# A minibinder on the loops and helix of Leptospira HPPK

The surface this binder covers has three parts: a loop with two consecutive prolines, the neighbouring strands with their exposed glutamates, and one face of a helix. It belongs to 2-amino-4-hydroxy-6-hydroxymethyldihydropteridine pyrophosphokinase (HPPK), a folate biosynthesis enzyme, here from an unclassified Leptospira.

The target sequence, which may be one domain of the protein: MKSYLSLGTNLGDRELYLEKARDLLHNPPLCEIIQVSKILNTKAMDFTNQPDFLNQVIEIETILQPLELLNFTQSIESKIGRLKRFDKGPREIDIDILLYESVDELDSERLTLPHHSIDSRPFIIKLLEEIKKSPKLGE

The starting design, a 79-residue minibinder: QAERLRRFGEMLWQEIKAFIKRVNMTVREFRDELNDELIEEFGESLPTDIGNFTPDDPEGFTKFLRAVEKVLERYRRNQ

The two are predicted to dock like this:
């Protein structure tokens, strides 16, 4: 099944955290990365002066069902946070499930599809469109 | 050891793709075929810490790969 994820980070070595997330996500047969978008820098939306975000959209192929995929991505978020400092604070990486093939709508306690960021963050649509326009290797 | 498990996971993934294409099946249909074997290896469901199933922490990853291999072997024997 195809799915689209967003990676976001605004803490520490942001490029390293994106790389670690991609390395852990690529774990066949659980999850295979098919394509990645450009990395996009965006500003934080709050009143406080916070670091900018790095954002990337990832196209994957997986045999995991939606809630199993959520468990998978949440475990990766925790592992990256634990690798830095277990007690020191906020997550170094956010991994959101944006879309999942053949699941037009899901509204459950743990997971909502399509993800709300598609409607609230215009850069997500831009990155999704970029992936869909890119030719795959070996086409 | 970890490198061997990584390569085995990659090989099984390629075999799944080849099998699905040969029999005109979907990845979802293959996942459904896998369900009984996953229950056997993990109990009622896949564990919530499945993201720790890496070649470097092989216990859960090996169980998952075993379940995949059993499904693929079943089809080879029943030809």

All structures and binding effects described here are inferred by computation, and none has been measured. Every change is to the binder, and each variant is built on, and compared with, the best design so far.

## The proline loop and its surroundings

The first variant is W13K. In the binder's first helix, Trp13 lies against the target's Pro28, Pro29, Glu32, Glu61 and Ile63, and hydrogen-bonds to Glu32. The variant is predicted to bind far worse, with no reliable placement on the target. Lysine could pair with the glutamates, but its thin chain probably cannot replace a broad ring resting on prolines.

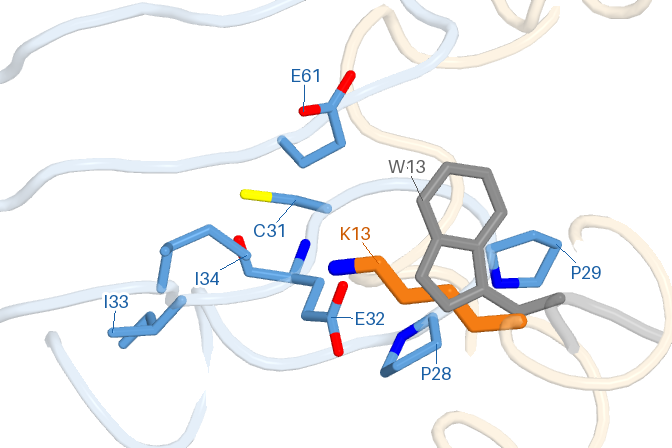
W13K laid onto the earlier pose near target Pro28, Pro29, Glu32 and Glu61, with the old side chain gray, the new one orange and target residues blue. These views use one predicted model apiece and draw its polar contacts as dashes; only those that persist from model to model count as bonds in the text.

L34Q/I50L/L65M changes three hydrophobic residues. The binder's Leu34, in helix 2, grazes target Ile63; Ile50, in the long loop, sits against Leu30, Leu64, Asn71 and Phe72; and Leu65, in helix 3, touches Pro29. The modelled interface deteriorates sharply, leaving no dependable pose. Added polarity or altered shapes could upset the packing, but the three effects cannot be separated.

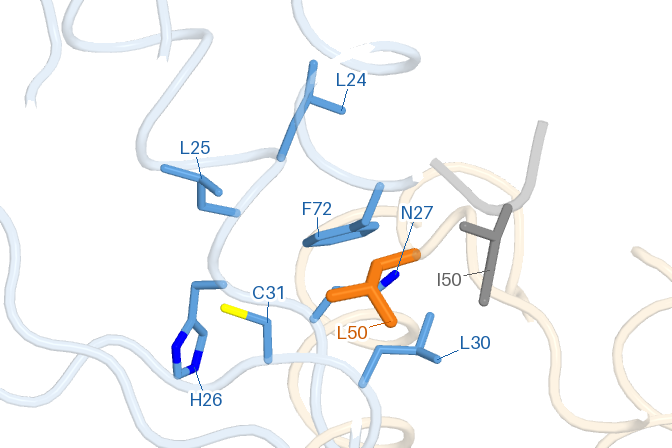
I50L laid onto the earlier pose, near target Leu24, Leu30 and Phe72.

L34F alone puts an aromatic ring where the binder's leucine just reaches target Ile63. This variant is far inferior by the score, and its position on the target is uncertain. So light a contact explains little; perhaps the binder's own packing needs leucine's shape here.

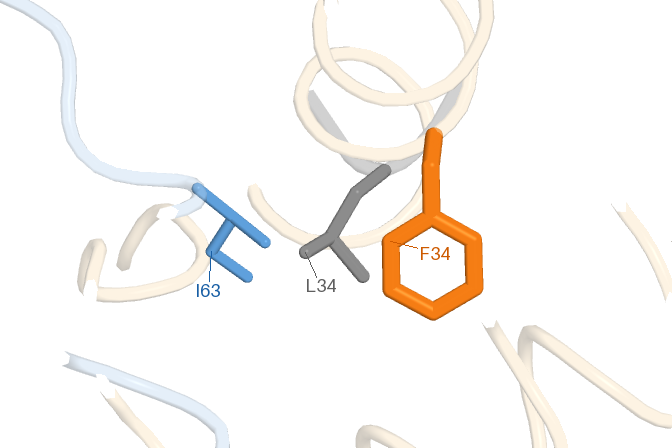
L34F laid onto the earlier pose beside target Ile63.

F19V/D56E/V68T concerns residues with little direct contact. Binder Phe19 in helix 1 and Asp56 in the loop have no steady target partner, while Val68 in helix 3 brushes Pro29. Together the changes are predicted to boost binding, and all three are carried forward. The new side chains touch the target no more than the old ones. Elsewhere, binder Phe30 gains target Ile63 and Phe61 gains Pro29, while Trp13 loses Ile63. The helices may settle differently, though no single change can take the credit.

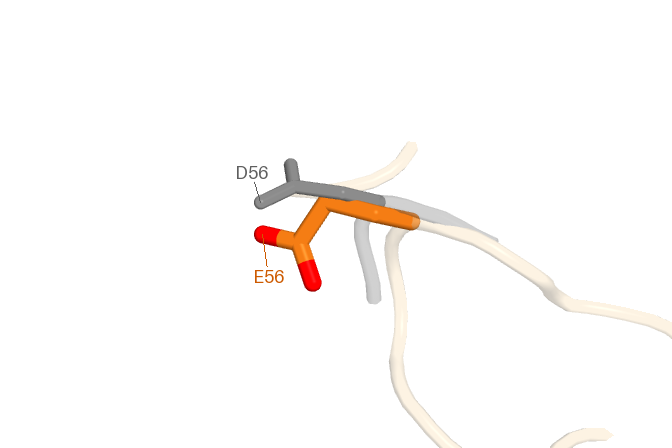
D56E, with no target residue close enough to be drawn.

## The strands and their glutamates

K17L replaces a lysine in binder helix 1 that forms a salt bridge with target Glu32. Predicted binding is about the same, so Lys17 stays. Leucine finds no lasting partner, but binder Trp13 regains target Ile63 and Ile16 meets Pro29, while the Phe30 and Phe61 contacts go. The salt bridge may be worth little, as is common where water competes for the charges.

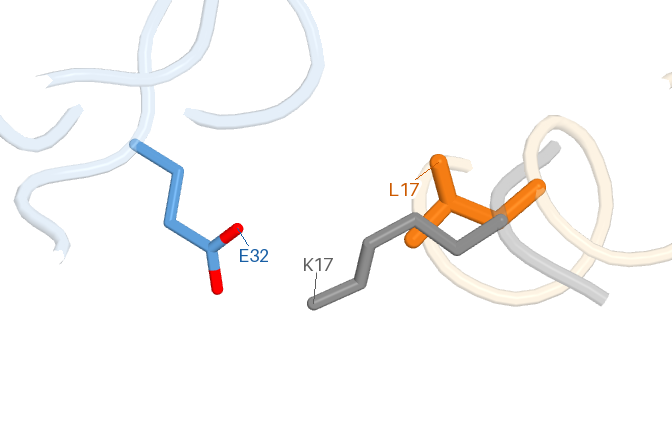
K17L beside target Glu32.

In binder helix 2, V27E gives a charge to a position that rests against target Met1. The variant is predicted to bind worse. Glu27 still touches Met1 and hydrogen-bonds to its backbone, but it also lies close to the target's Glu61. Repulsion between the two acids probably outweighs the new bond, and binder Phe30, Arg31 and Leu46 lose contacts too.

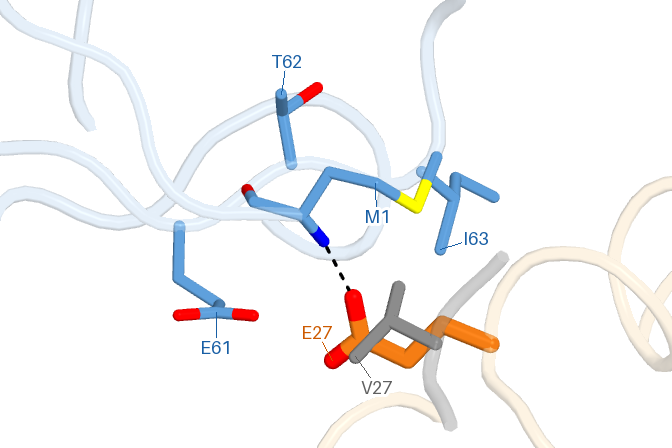
V27E near target Met1, Glu61, Thr62 and Ile63.

## The helix face and the proline loop beside it

I50V removes one methyl group from the binder loop residue that now contacts target Leu64, Asn71 and Phe72. The modelled interface improves, and this becomes the best design so far. Val50 retains Asn71 and Phe72 while giving up Leu64. The contacts do not explain the gain, though a smaller branched side chain may let the loop sit more comfortably.

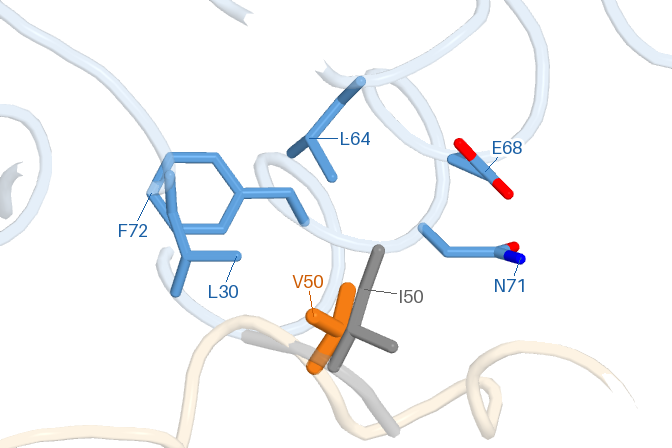
I50V among target Leu30, Leu64, Glu68, Asn71 and Phe72.

G9L/V50E/T68Y touches three segments of the binder. Gly9 in helix 1 skims target Pro28 and Pro29, Val50 lies against Asn71 and Phe72, and Thr68 now has no steady contact. Predicted binding falls steeply, and no trustworthy pose emerges. Leucine might crowd the prolines, glutamate would bring charge to a largely hydrophobic patch, and tyrosine adds bulk. Any of these could be responsible.

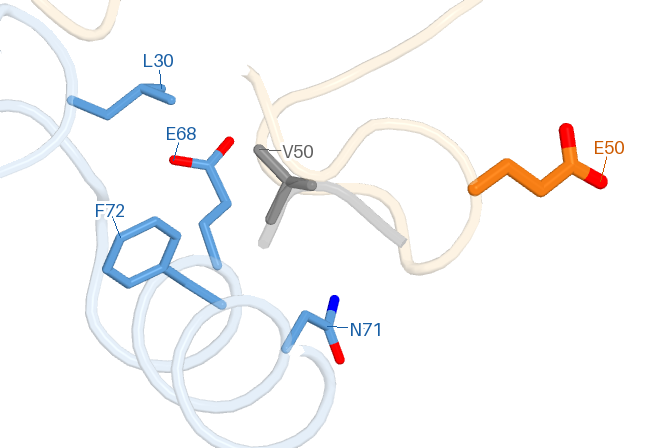
V50E laid onto the earlier pose near target Leu30, Glu68, Asn71 and Phe72.

G9S/E10Y/F53I works around the target's proline loop. Binder Gly9 lies close to both prolines, Glu10 rests on Pro28, and the backbone of Phe53 hydrogen-bonds to Asn27. By the score, the result is far inferior. Ser9 adds a hydrogen bond to the Pro28 backbone and Ile53 keeps the Asn27 bond while reaching Leu30, but Tyr10 only brushes Pro28 and Glu32. Farther away, binder Gly51 gains a backbone bond to target Lys79, while Arg31 loses Gln65 and Thr48 loses Asn71 and Ser75. The new contacts may come at the expense of the overall fit, with no one change clearly to blame.

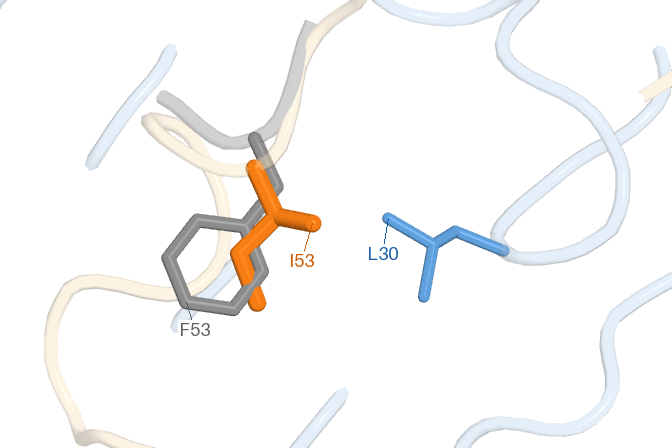
F53I beside target Leu30.

## Between the prolines and the strands

W13V puts a small branched residue in place of the binder's tryptophan, which at this stage spans target Pro28, Pro29, Glu32, Glu61, Thr62 and Ile63. It is predicted to diminish binding greatly. Val13 still touches the prolines, but the strand contacts and the hydrogen bond to Glu32 are gone. A new salt bridge from binder Lys17 to target Glu61 does not make up for them. Taken with the lysine variant, this suggests that the site needs the whole indole ring, beyond mere length or hydrophobicity.

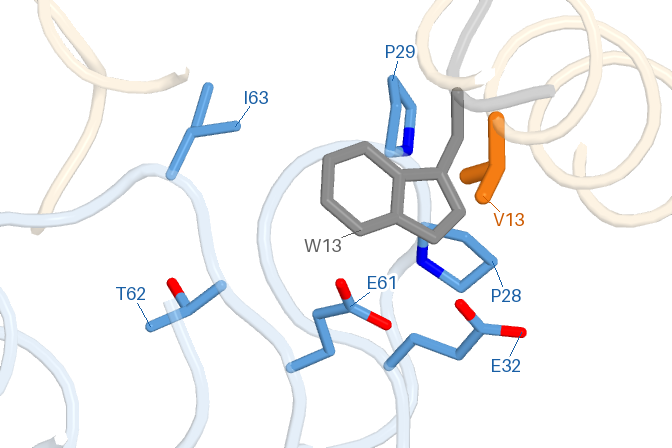
W13V near target Pro28, Pro29, Glu32, Glu61, Thr62 and Ile63.

W13V/F53S/F64Y combines that substitution with changes to binder Phe53, whose backbone bonds to target Asn27, and Phe64, which covers Pro29, Leu30 and Ile63 from helix 3. Again the modelled interface deteriorates severely, this time without a credible pose. Since W13V is so costly alone, the variant says little about the other two changes.

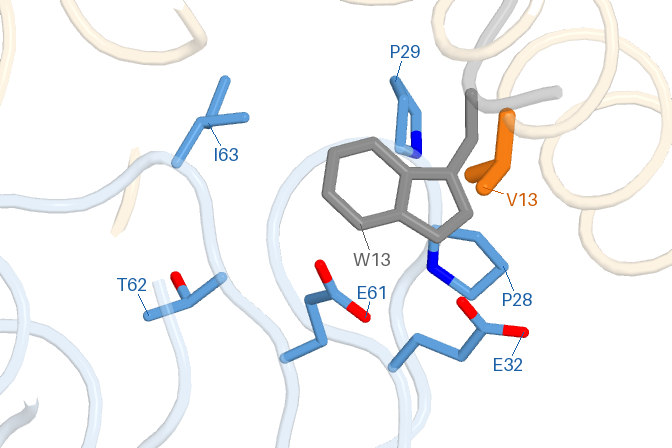
W13V in the triple variant, with target Pro28, Pro29, Glu32, Glu61 and Ile63.

## The binder's long loop

G51Y adds a large side chain to a binder loop glycine whose backbone hydrogen-bonds to target Ser75. This design is predicted to bind much worse. Tyr51 lies against Ser75 and Lys79, but the backbone bond disappears, along with contacts from binder Val27, Leu46 and Thr48. Glycine probably allows a close approach, or a backbone turn, that tyrosine cannot.

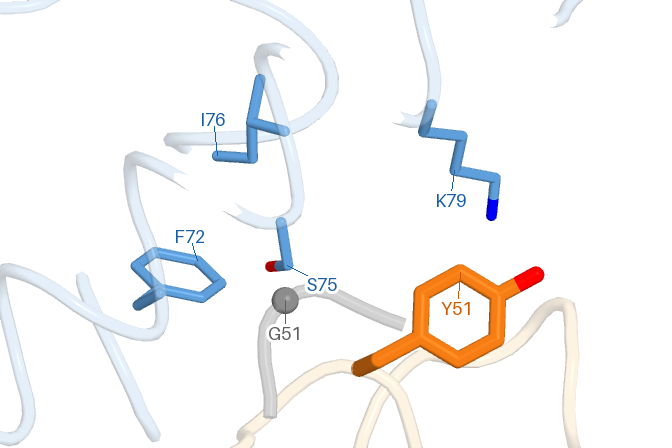
G51Y near target Phe72, Ser75, Ile76 and Lys79.

P47E changes a proline in the same loop that has no steady target contact. The variant is superior by the score and becomes the best design so far. Glu47 lies against target Glu68, despite their like charges, and makes a backbone hydrogen bond to Asn71. Binder Leu46 gains target Leu64, Val50 gains Leu30 and Ile16 gains Pro29, while Thr48 lets go of Asn71 and Ser75 and Arg31 loses Ile63. Removing proline frees a backbone NH and loosens the chain, which seems a likelier source of the gain than the added charge.

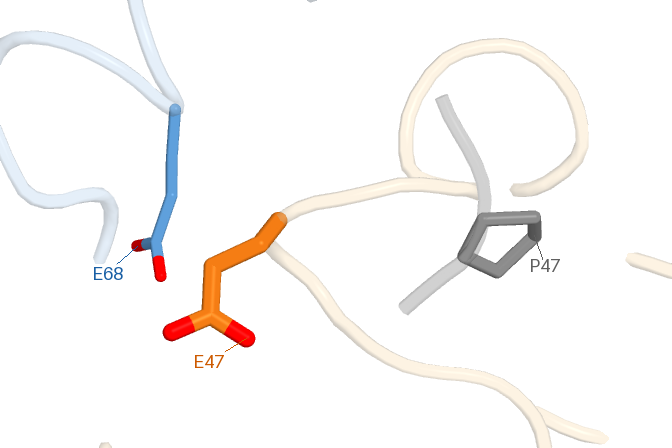
P47E beside target Glu68, with the old binder laid onto the new pose.

T54S trims a binder loop residue that lightly touches target Asn27 and Lys79. Predicted binding is essentially unchanged, and Thr54 is kept. Serine grazes the same residues as well as Leu24, so the threonine methyl appears to matter little.

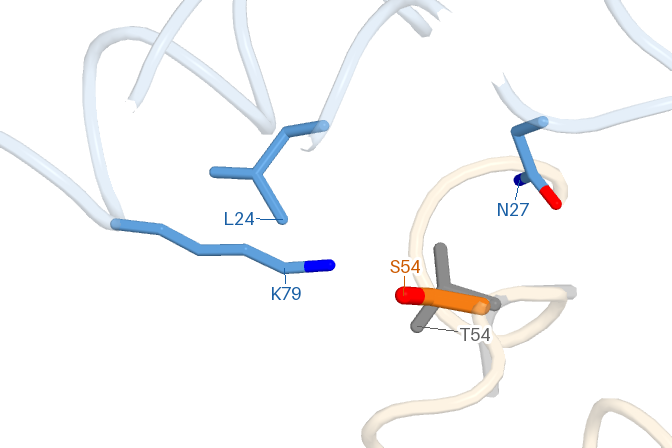
T54S near target Leu24, Asn27 and Lys79.

## The binder's second and third helices

F64L shrinks the helix 3 side chain that covers target Pro29, Leu30 and Ile63. The modelled interface holds about level, and Phe64 remains. Leucine keeps Pro29 and Leu30 but misses Ile63. Binder Phe61 moves onto target Pro29, while Ile16 and Val50 give up contacts. Hydrophobic cover seems to count for more here than an aromatic ring.

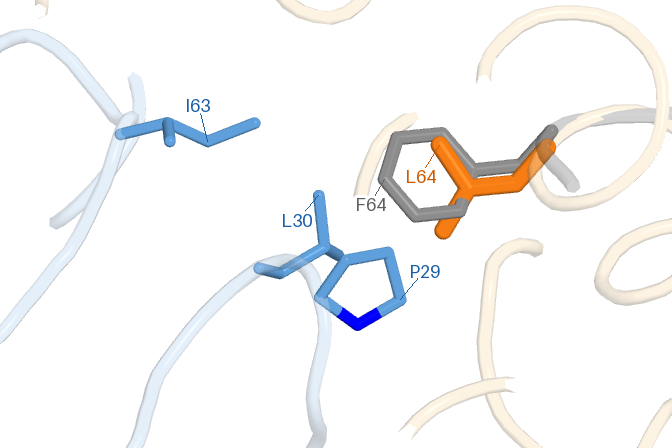
F64L against target Pro29, Leu30 and Ile63.

R28E reverses the charge of a binder helix 2 residue that just reaches target Gln65. The score hardly moves, so Arg28 is retained. Glu28 has no stable partner, and binder Glu47 loses its contact with target Glu68. Position 28 is probably too peripheral for its charge to matter much.

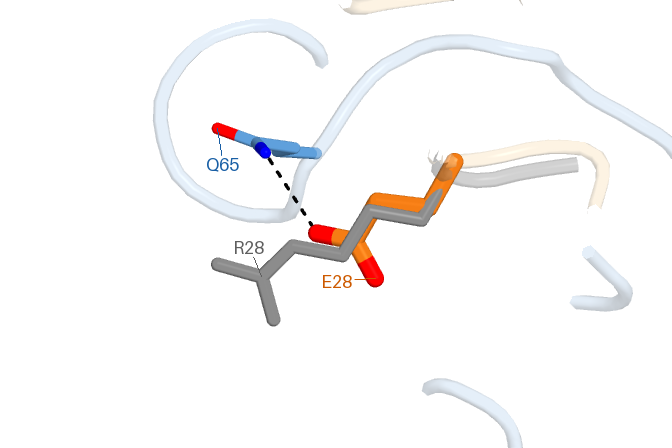
R28E near target Gln65.

## What this target wants from a binder

The best design overall carries F19V/P47E/I50V/D56E/V68T. It has a confidently modelled interface and is predicted to bind far better than the starting design.

Its sequence: QAERLRRFGEMLWQEIKAVIKRVNMTVREFRDELNDELIEEFGESLETDVGNFTPEDPEGFTKFLRATEKVLERYRRNQ

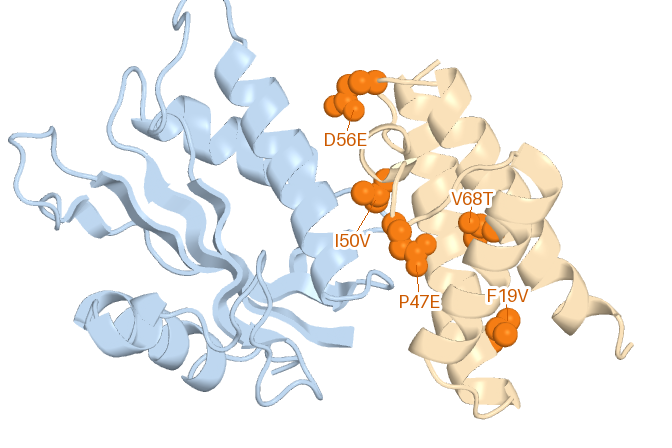
The final complex, with the target pale blue, the binder pale orange and the side chains that differ from the start as orange spheres.

The predictions favor hydrophobic cover for the target's Pro28, Pro29, Leu30 and Ile63. Tryptophan at binder position 13 is central, linking the prolines to the strands and hydrogen-bonding to Glu32. Binder Ile16, Phe64 and Leu65 complete the cover, with leucine tolerated at 64. Behind them, position 34 does better with leucine than with phenylalanine.

Along the target's helix, the models prefer a compact, close-fitting binder loop: valine at 50 against Leu30, Leu64, Asn71 and Phe72, glycine at 51, and glutamate over proline at 47. In the final model, binder residues 47, 51 and 53 make backbone hydrogen bonds with target Asn71, Lys79 and Asn27, respectively.

At the edges, binder Arg31 pairs with target Glu68, though it was never varied, and positions 17, 28 and 54 each tolerate the substitution tried. The predictions argue against giving up the tryptophan ring at 13, adding bulk at 51, or replacing the hydrophobic Val27 with an acid beside the target's Glu61.